# A nanobody against a DUF2849 protein, mutation by mutation

The target was a DUF2849 domain-containing protein from a Deltaproteobacteria bacterium.

Target sequence: MPPATHWVVTASFTDDGSNAYRRADGTWSRALAEAGLLTEEATGKVHAAQAVADEQRLISDPYVIEVHASDSKVEALSARERIRATGPTVPIRRPDSGLRR

Starting nanobody, numbered sequentially along the chain: QVQLVESGGGSVQAGGSLRLSCAASGNIDSIYVMGWFRQAPGKEREGVAALSWKTGSPYYADSVKGRFTVSLDNAKNTVYLQMNSLKPEDTALYYCAAFVSRKSGGGSYYIIDPYWGQGTQVTVSA

Backbone model:
């Protein structure tokens, strides 16, 4: 099939700020290649909003990005999102907020 | 392949209530999200309410929060939309949608396909 525009719900994991991409089963991956590909932008916004309602403890700031899917690749269209998907995004580890017990 | 059968639309005066139903059949085990969209004449289709098939967690558009409730009957594979305190602005063609995952690209990735019902008209008169 020829490449076609699709949409992906992306977010940040709340524990370490790393990149999250929503799989087709509703779970989250650090790899864009594992993302579920939506066929309409408007429905992607509903899926992103539903994720806020359901999964605030796991992820934060969900939004929709445009991707192109070809035979073996999924690539984000914007340069910012392409860099985000392919580069390391591991944040500096923070002290445990549970000190003083 | 998923088939959706909608029912429950109709005409009501403002302040009234309606309950929409959407029965799903076919390959329903692959449904990921199911919900309701609406389209008024001259407007873009918008999401109204949806829920996760696995968890039942709901989403509502801001314009309907507190008035509409989406729910799932697992035994009947049916999603409901209870619409209370209806306003003329709620007048629209209401569509049930199911979002189903499938593998594509020779197994390399998953596509989430929408399946749509035929729509049921809701008309709210002042």
């Amino acid at each position: 099939m020829p490449p076609a525009t699709h949409w992906v719900v992306t977010a940040s994991f709340t524990d370490d700020g790393s990149n999250a991409y929503r799989r087709a089963d509703g779970t989250w991956s650090r790899a864009l290649a594992e993302a579920g590909l939506l066929t309409e932008e408007a429905t992607g916004k509903v899926h992103a909003a539903q994720a806020v309602a359901d999964e605030q403890r796991l992820i934060s700031d969900p939004y929709v990005i445009e991707v192109h899917a070809s035979d073996s690749k999924v690539e984000a269209l914007s340069a910012r999102e392409r860099i985000r998907a392919t580069g390391p995004t591991v944040p500096i580890r923070r002290p445990d907020s549970g000190l003083r017990r | 392949q998923v088939q959706l059968v909608e029912s429950g639309g109709g005409s009501v005066q403002a302040g009234g209530s309606l309950r929409l139903s959407c029965a799903a059949s076919g390959n329903i085990d692959s449904i990921y999200v199911m919900g309701w969209f609406r389209q008024a004449p001259g407007k873009e289709r918008e999401g109204v309410a949806a829920l996760s098939w696995k968890t039942g967690s709901p989403y509502y558009a801001d314009s309907v929060k507190g008035r509409f409730t989406v729910s799932l009957d697992n035994a009947k594979n049916t999603v409901y939309l209870q619409m209370n305190s209806l306003k003329p602005e709620d007048t629209a063609l209401y569509y049930c949608a199911a979002f189903v995952s499938r593998k594509s690209g020779g197994g390399s990735y998953y596509i989430i396909d929408p399946y749509w019902g035929q729509g049921t008209q809701v008309t709210v008169s002042a």

All structures and changes in binding described here were computed, and none was checked by experiment.

## CDR2 and CDR3 along the target's helix and loops

With S52→T in the binder's CDR2, computed binding went down. The serine had only grazed target Q50 and D54, and the threonine variant could not be placed reliably on the target. There may have been little room for a branched side chain, but such light contacts did not establish a cause. The starting design remained the baseline.

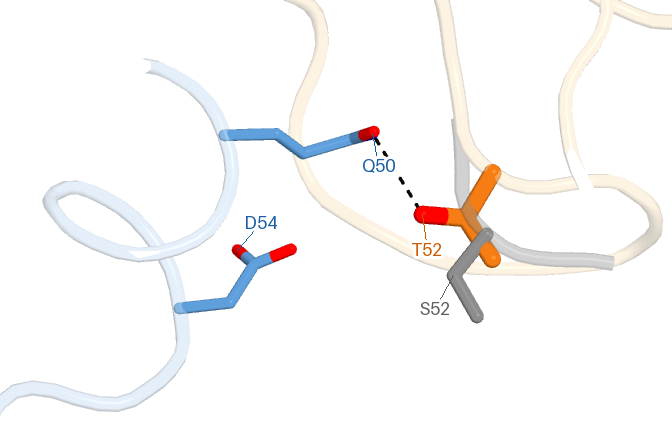
Binder S52→T beside target Q50 and D54, with the old side chain in gray, the new one in orange and target residues in blue. Throughout, dashed lines are the polar contacts of just the one model drawn; the text goes by what most predictions agree on, which may be fewer bonds.

Y110→F in CDR3 left predicted affinity essentially unchanged. Either ring rested on target A24 while the main chain hydrogen-bonded to that of target L37, so the hydroxyl appeared dispensable. The mutation was not retained.

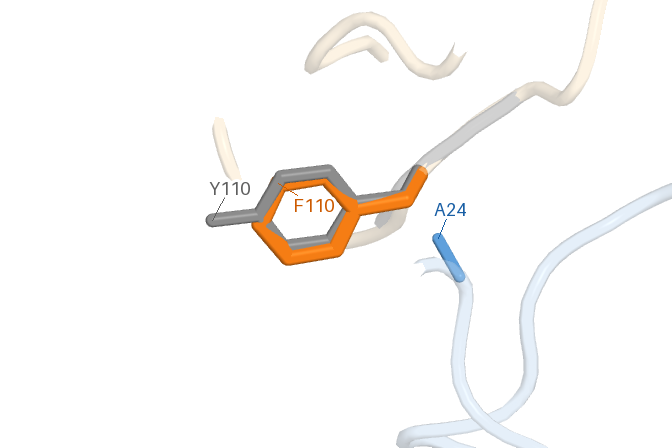
Binder Y110→F next to target A24.

The modelled interface deteriorated sharply with Y59→K/F99→A. In the baseline, Y59 of CDR2 lay against V46, A49 and Q50 of the target's helix, and F99 of CDR3 covered T43 and H47 on the same helix. The variant had no dependable binding mode. Trading broad rings for a flexible cation and a methyl group probably removed useful packing, though neither mutation could be blamed alone.

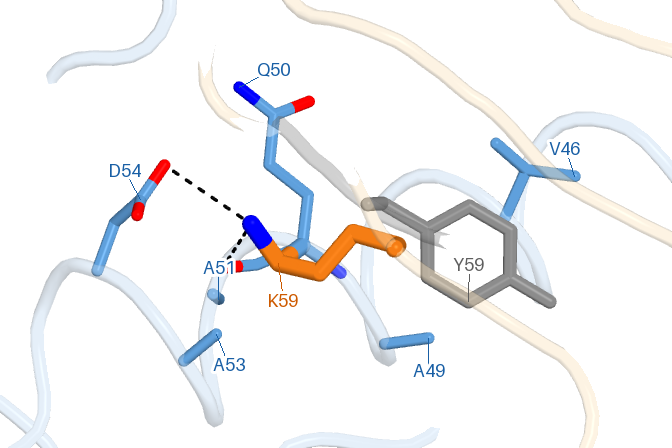
Binder Y59→K with target V46, A49, Q50, A53 and D54.

G105→E in CDR3 made no appreciable difference to computed binding and was set aside. The glycine had brushed target D71, whereas the glutamate found no lasting partner. Nearby, binder Y109 gained contacts with target D71 and S72, and binder I111 lost touch with target H6.

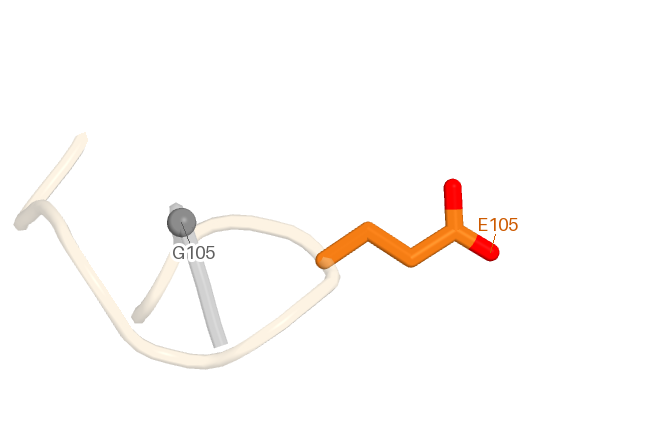
Binder G105→E, with the old binder laid onto the new pose and no target residue near enough to draw.

Predicted affinity was lower for Y59→F. The tyrosine had covered target V46, A49 and Q50, and removing just its hydroxyl left the binder's placement uncertain. No hydrogen bond to the target had been seen for that group, so the contacts did not explain the loss.

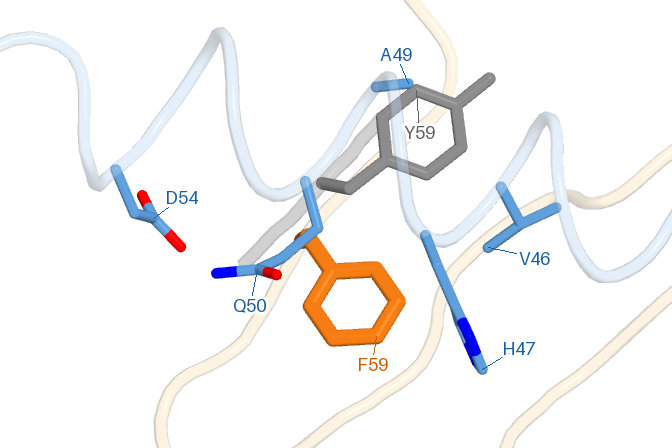
Binder Y59→F with target V46, H47, A49, Q50 and D54.

## CDR3 beside target L37 to E40

Y109→H/I111→E was far inferior to the baseline by the score. Binder Y109 had touched target L37, A69, S70 and V74 and hydrogen-bonded to the S70 backbone, while binder I111 leaned on target H6 and L37. No convincing complex emerged for the variant. A carboxylate beside a leucine was a plausible liability, but its effect could not be separated from that of the smaller, more polar ring at 109.

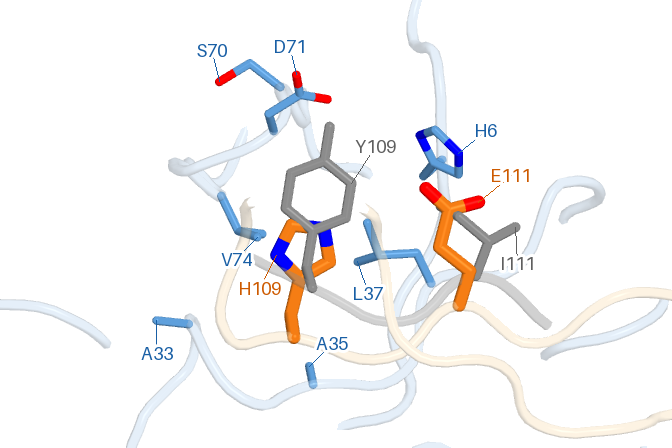
Binder Y109→H/I111→E among target residues including H6, L37, S70 and V74.

Computed binding held level with Y110→M, which was not adopted. Methionine preserved the contact with target A24 and the backbone bond to target L37, although binder Y32, S57 and I111 lost some packing. Position 110 apparently did not require a ring.

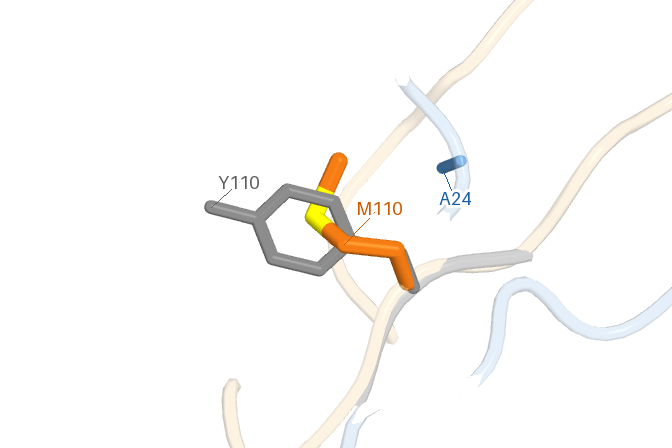
Binder Y110→M beside target A24.

P114→S sent computed binding steeply down. The proline had only skimmed target T39 and E40, yet the serine variant lacked a well-defined pose. Because proline restricts the backbone, its role may have been to hold the end of CDR3 in shape.

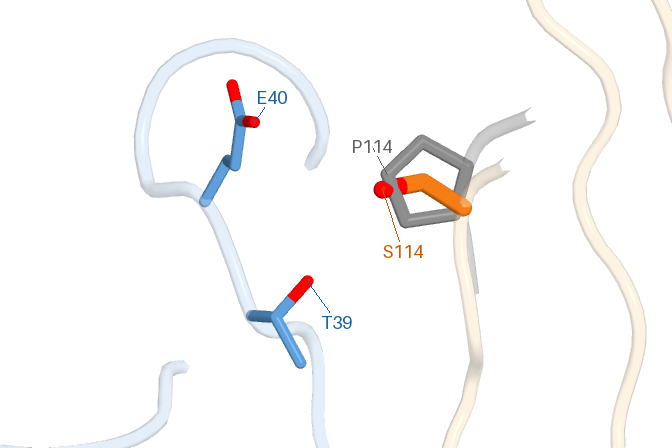
Binder P114→S near target T39 and E40.

## CDR1 and CDR3 around target A24, H47 and H6

Predicted affinity was much lower with Y32→K/Y110→K. In CDR1, Y32 had hydrogen-bonded to target R22 and nestled against R22, A24, D25, G26 and H47, while binder Y110 had met target A24 and the L37 backbone. The variant could not be positioned with confidence. Lost ring packing and added positive charge near R22 could both have contributed.

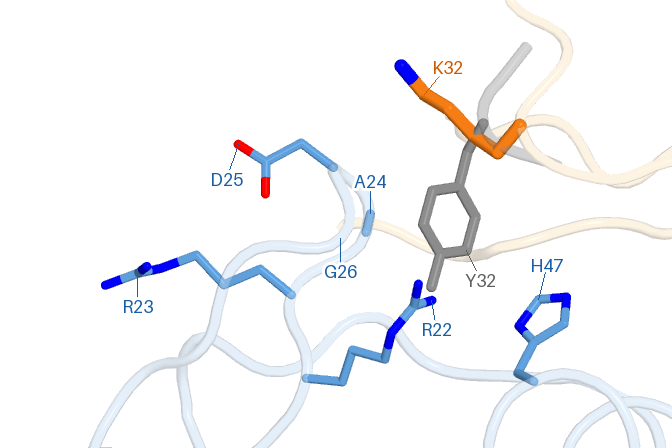
Binder Y32→K with target R22, A24, D25, G26 and H47.

With Y32→Q/F99→Y, the modelled interface deteriorated. Glutamine still reached target A24 and D25 but gave up R22, G26 and H47, whereas binder Y99 covered target T43 and H47 as phenylalanine had. Elsewhere, binder F37 and W116 lost target T43, and binder Y59 lost target V46. New contacts from binder S57, I112 and P114 evidently did not compensate, and each mutation's share remained unresolved.

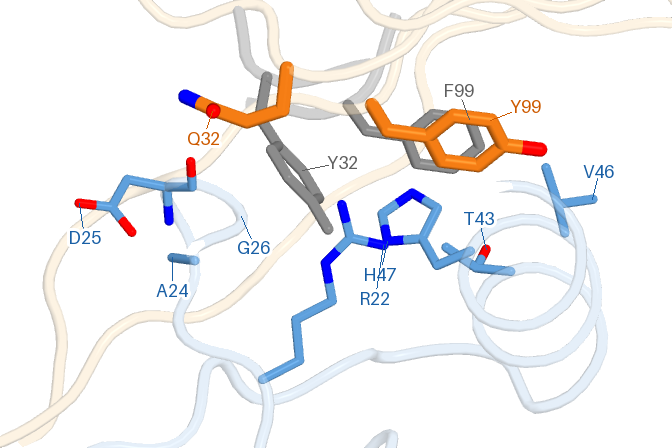
Binder Y32→Q/F99→Y among target residues including R22, A24, D25, T43 and H47.

With V33→L/I111→Y, computed binding went up substantially, and this variant became the baseline. Binder residue 33 shifted its contact from target H47 to Q50. Binder Y111 kept the packing against target H6 and L37, extended it to T39 and added a hydrogen bond to H6, which an isoleucine side chain cannot make. The backbone of binder R102 also bonded to that of target A24 and D25, although binder Y32 let go of target R22. Tyrosine seemed well suited to its partly polar patch, but the gain belonged to the pair.

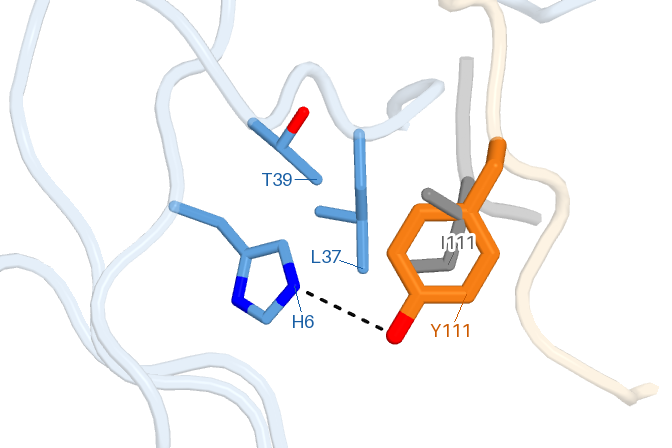
Binder I111→Y with target H6, L37 and T39.

## CDR3 across the target's A24 and L37 loops

S101→V/Y110→F proved far inferior to the new baseline by the score. Binder S101 had hydrogen-bonded to the backbone of target D25, whereas valine merely touched A24, and the main-chain bonds from binder R102 to that loop disappeared. F110 retained the tyrosine's contacts. Losing the serine hydroxyl was the likelier cause, since Y110→F alone had been neutral, albeit on the earlier baseline.

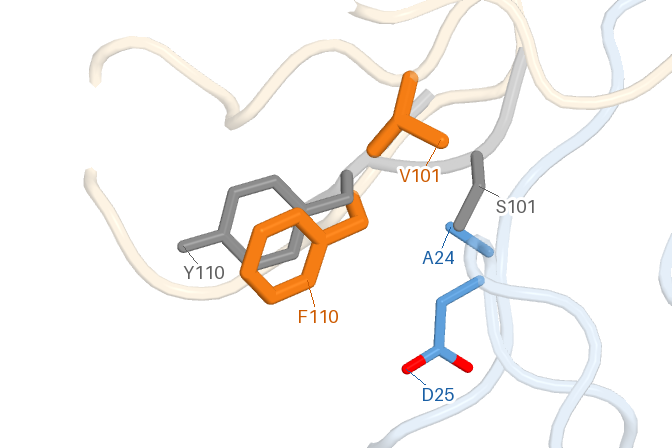
Binder S101→V/Y110→F beside target A24 and D25.

For D113→N, predicted affinity stayed about the same, and the baseline stood. The aspartate had lain against target L38 and T39 and hydrogen-bonded to T39, which asparagine scarcely reached. New packing of binder Y32 on target R22 and of binder L33 on target V46 may have offset the loss.

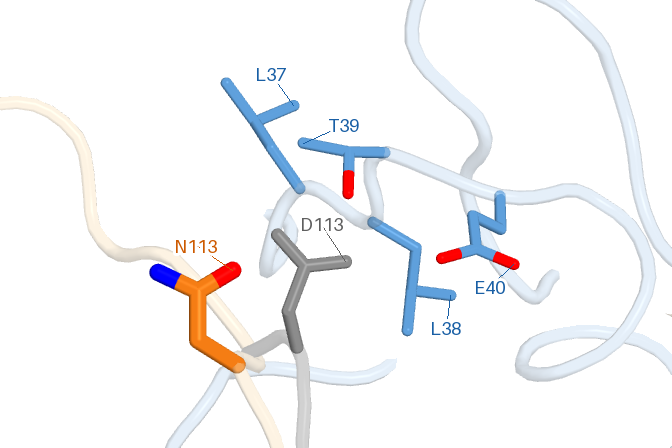
Binder D113→N alongside target L37, L38, T39 and E40.

Y109→P/Y110→F was on a par with the baseline by the score and was not carried forward. Proline retained target L37 but shed the tyrosine's packing on S72, K73 and V74 and its hydrogen bonds to that stretch of backbone. Binder F110 lost target A24 while keeping its main-chain bond to L37. The reach toward target S70 to V74 therefore seemed to contribute little.

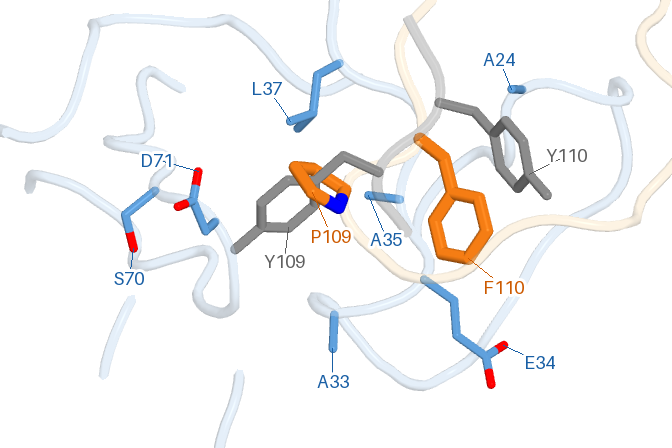
Binder Y109→P/Y110→F with target residues including A24, L37, S70 and D71.

The modelled interface improved with I112→Y, which joined the baseline. Isoleucine had contacted target A24, G36 and L38 and made a backbone bond with L37. Tyrosine preserved all of this and also packed against target R22, L37 and H47. The larger side chain probably filled the space between the target's loops and helix more completely, even though binder R102 lost its backbone bond to target A24.

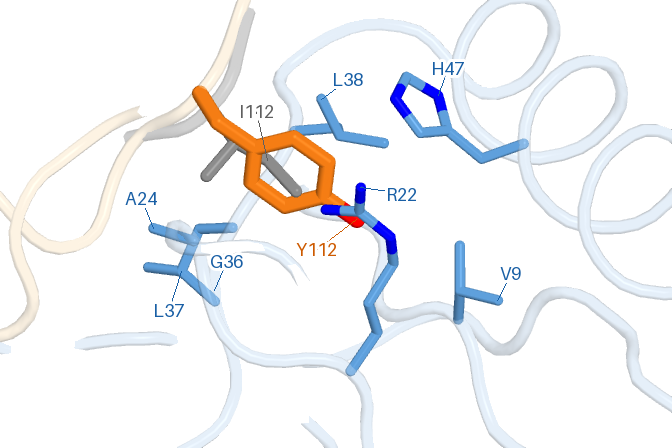
Binder I112→Y amid target V9, R22, A24, G36, L37, L38 and H47.

K103→R/Y112→F lowered predicted affinity. Binder K103 had been in marginal contact with target D25, and arginine made no persistent contact. Binder F112 kept the tyrosine's partners except target R22, while binder R102 regained its bond to target A24. This suggested that the hydroxyl's reach toward R22 mattered, although a cost from R103 could not be excluded.

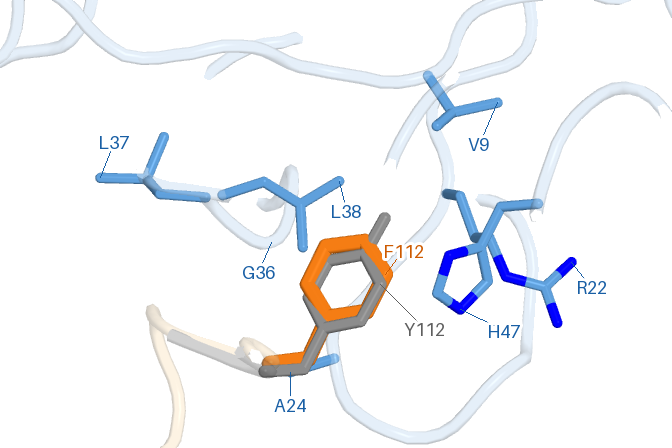
Binder Y112→F amid target V9, R22, A24, G36, L37, L38 and H47.

## The whole interface

The best design carried V33→L/I111→Y/I112→Y. Its interface was modelled with confidence, and its predicted affinity was much higher than that of the starting nanobody.

Final sequence: QVQLVESGGGSVQAGGSLRLSCAASGNIDSIYLMGWFRQAPGKEREGVAALSWKTGSPYYADSVKGRFTVSLDNAKNTVYLQMNSLKPEDTALYYCAAFVSRKSGGGSYYYYDPYWGQGTQVTVSA

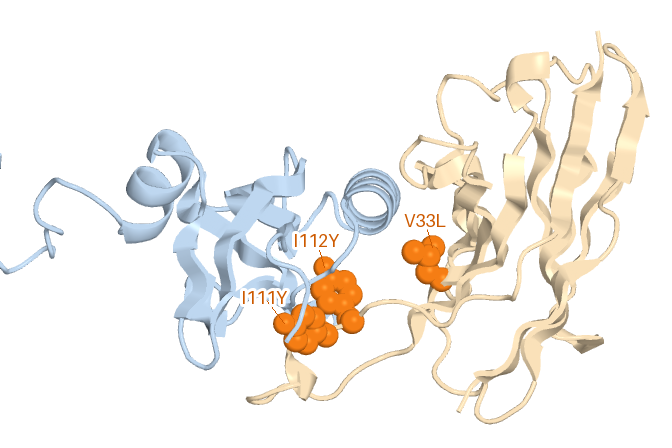
The final complex, with the target in pale blue, the binder in pale orange and side chains that differ from the start as orange spheres.

The predictions favored a CDR3 whose backbone paired with target L37 through positions 110 and 112. Tyrosine at 112, spanning target R22, L38 and H47, was the only gain traced to a single mutation. Tyrosine at 111, hydrogen-bonded to target H6, was favored together with leucine at 33. Along the target's helix, the preferred design kept aromatic side chains at binder 32, 59 and 99, with phenylalanine no substitute for Y59. It also kept contacts from positions that were never varied: binder F37 and W116 against the helix, binder T55 and S57 bonded to target D54, and binder R45 in a salt bridge with target E40.

The predictions also favored leaving binder S52, P114 and probably S101 alone, modest as their contacts were, while 105, 109, 110 and 113 each tolerated some substitution without benefit. They weighed heavily against the paired mutations that put charges into packing positions, namely lysine at 59, lysines at 32 and 110, or glutamate at 111.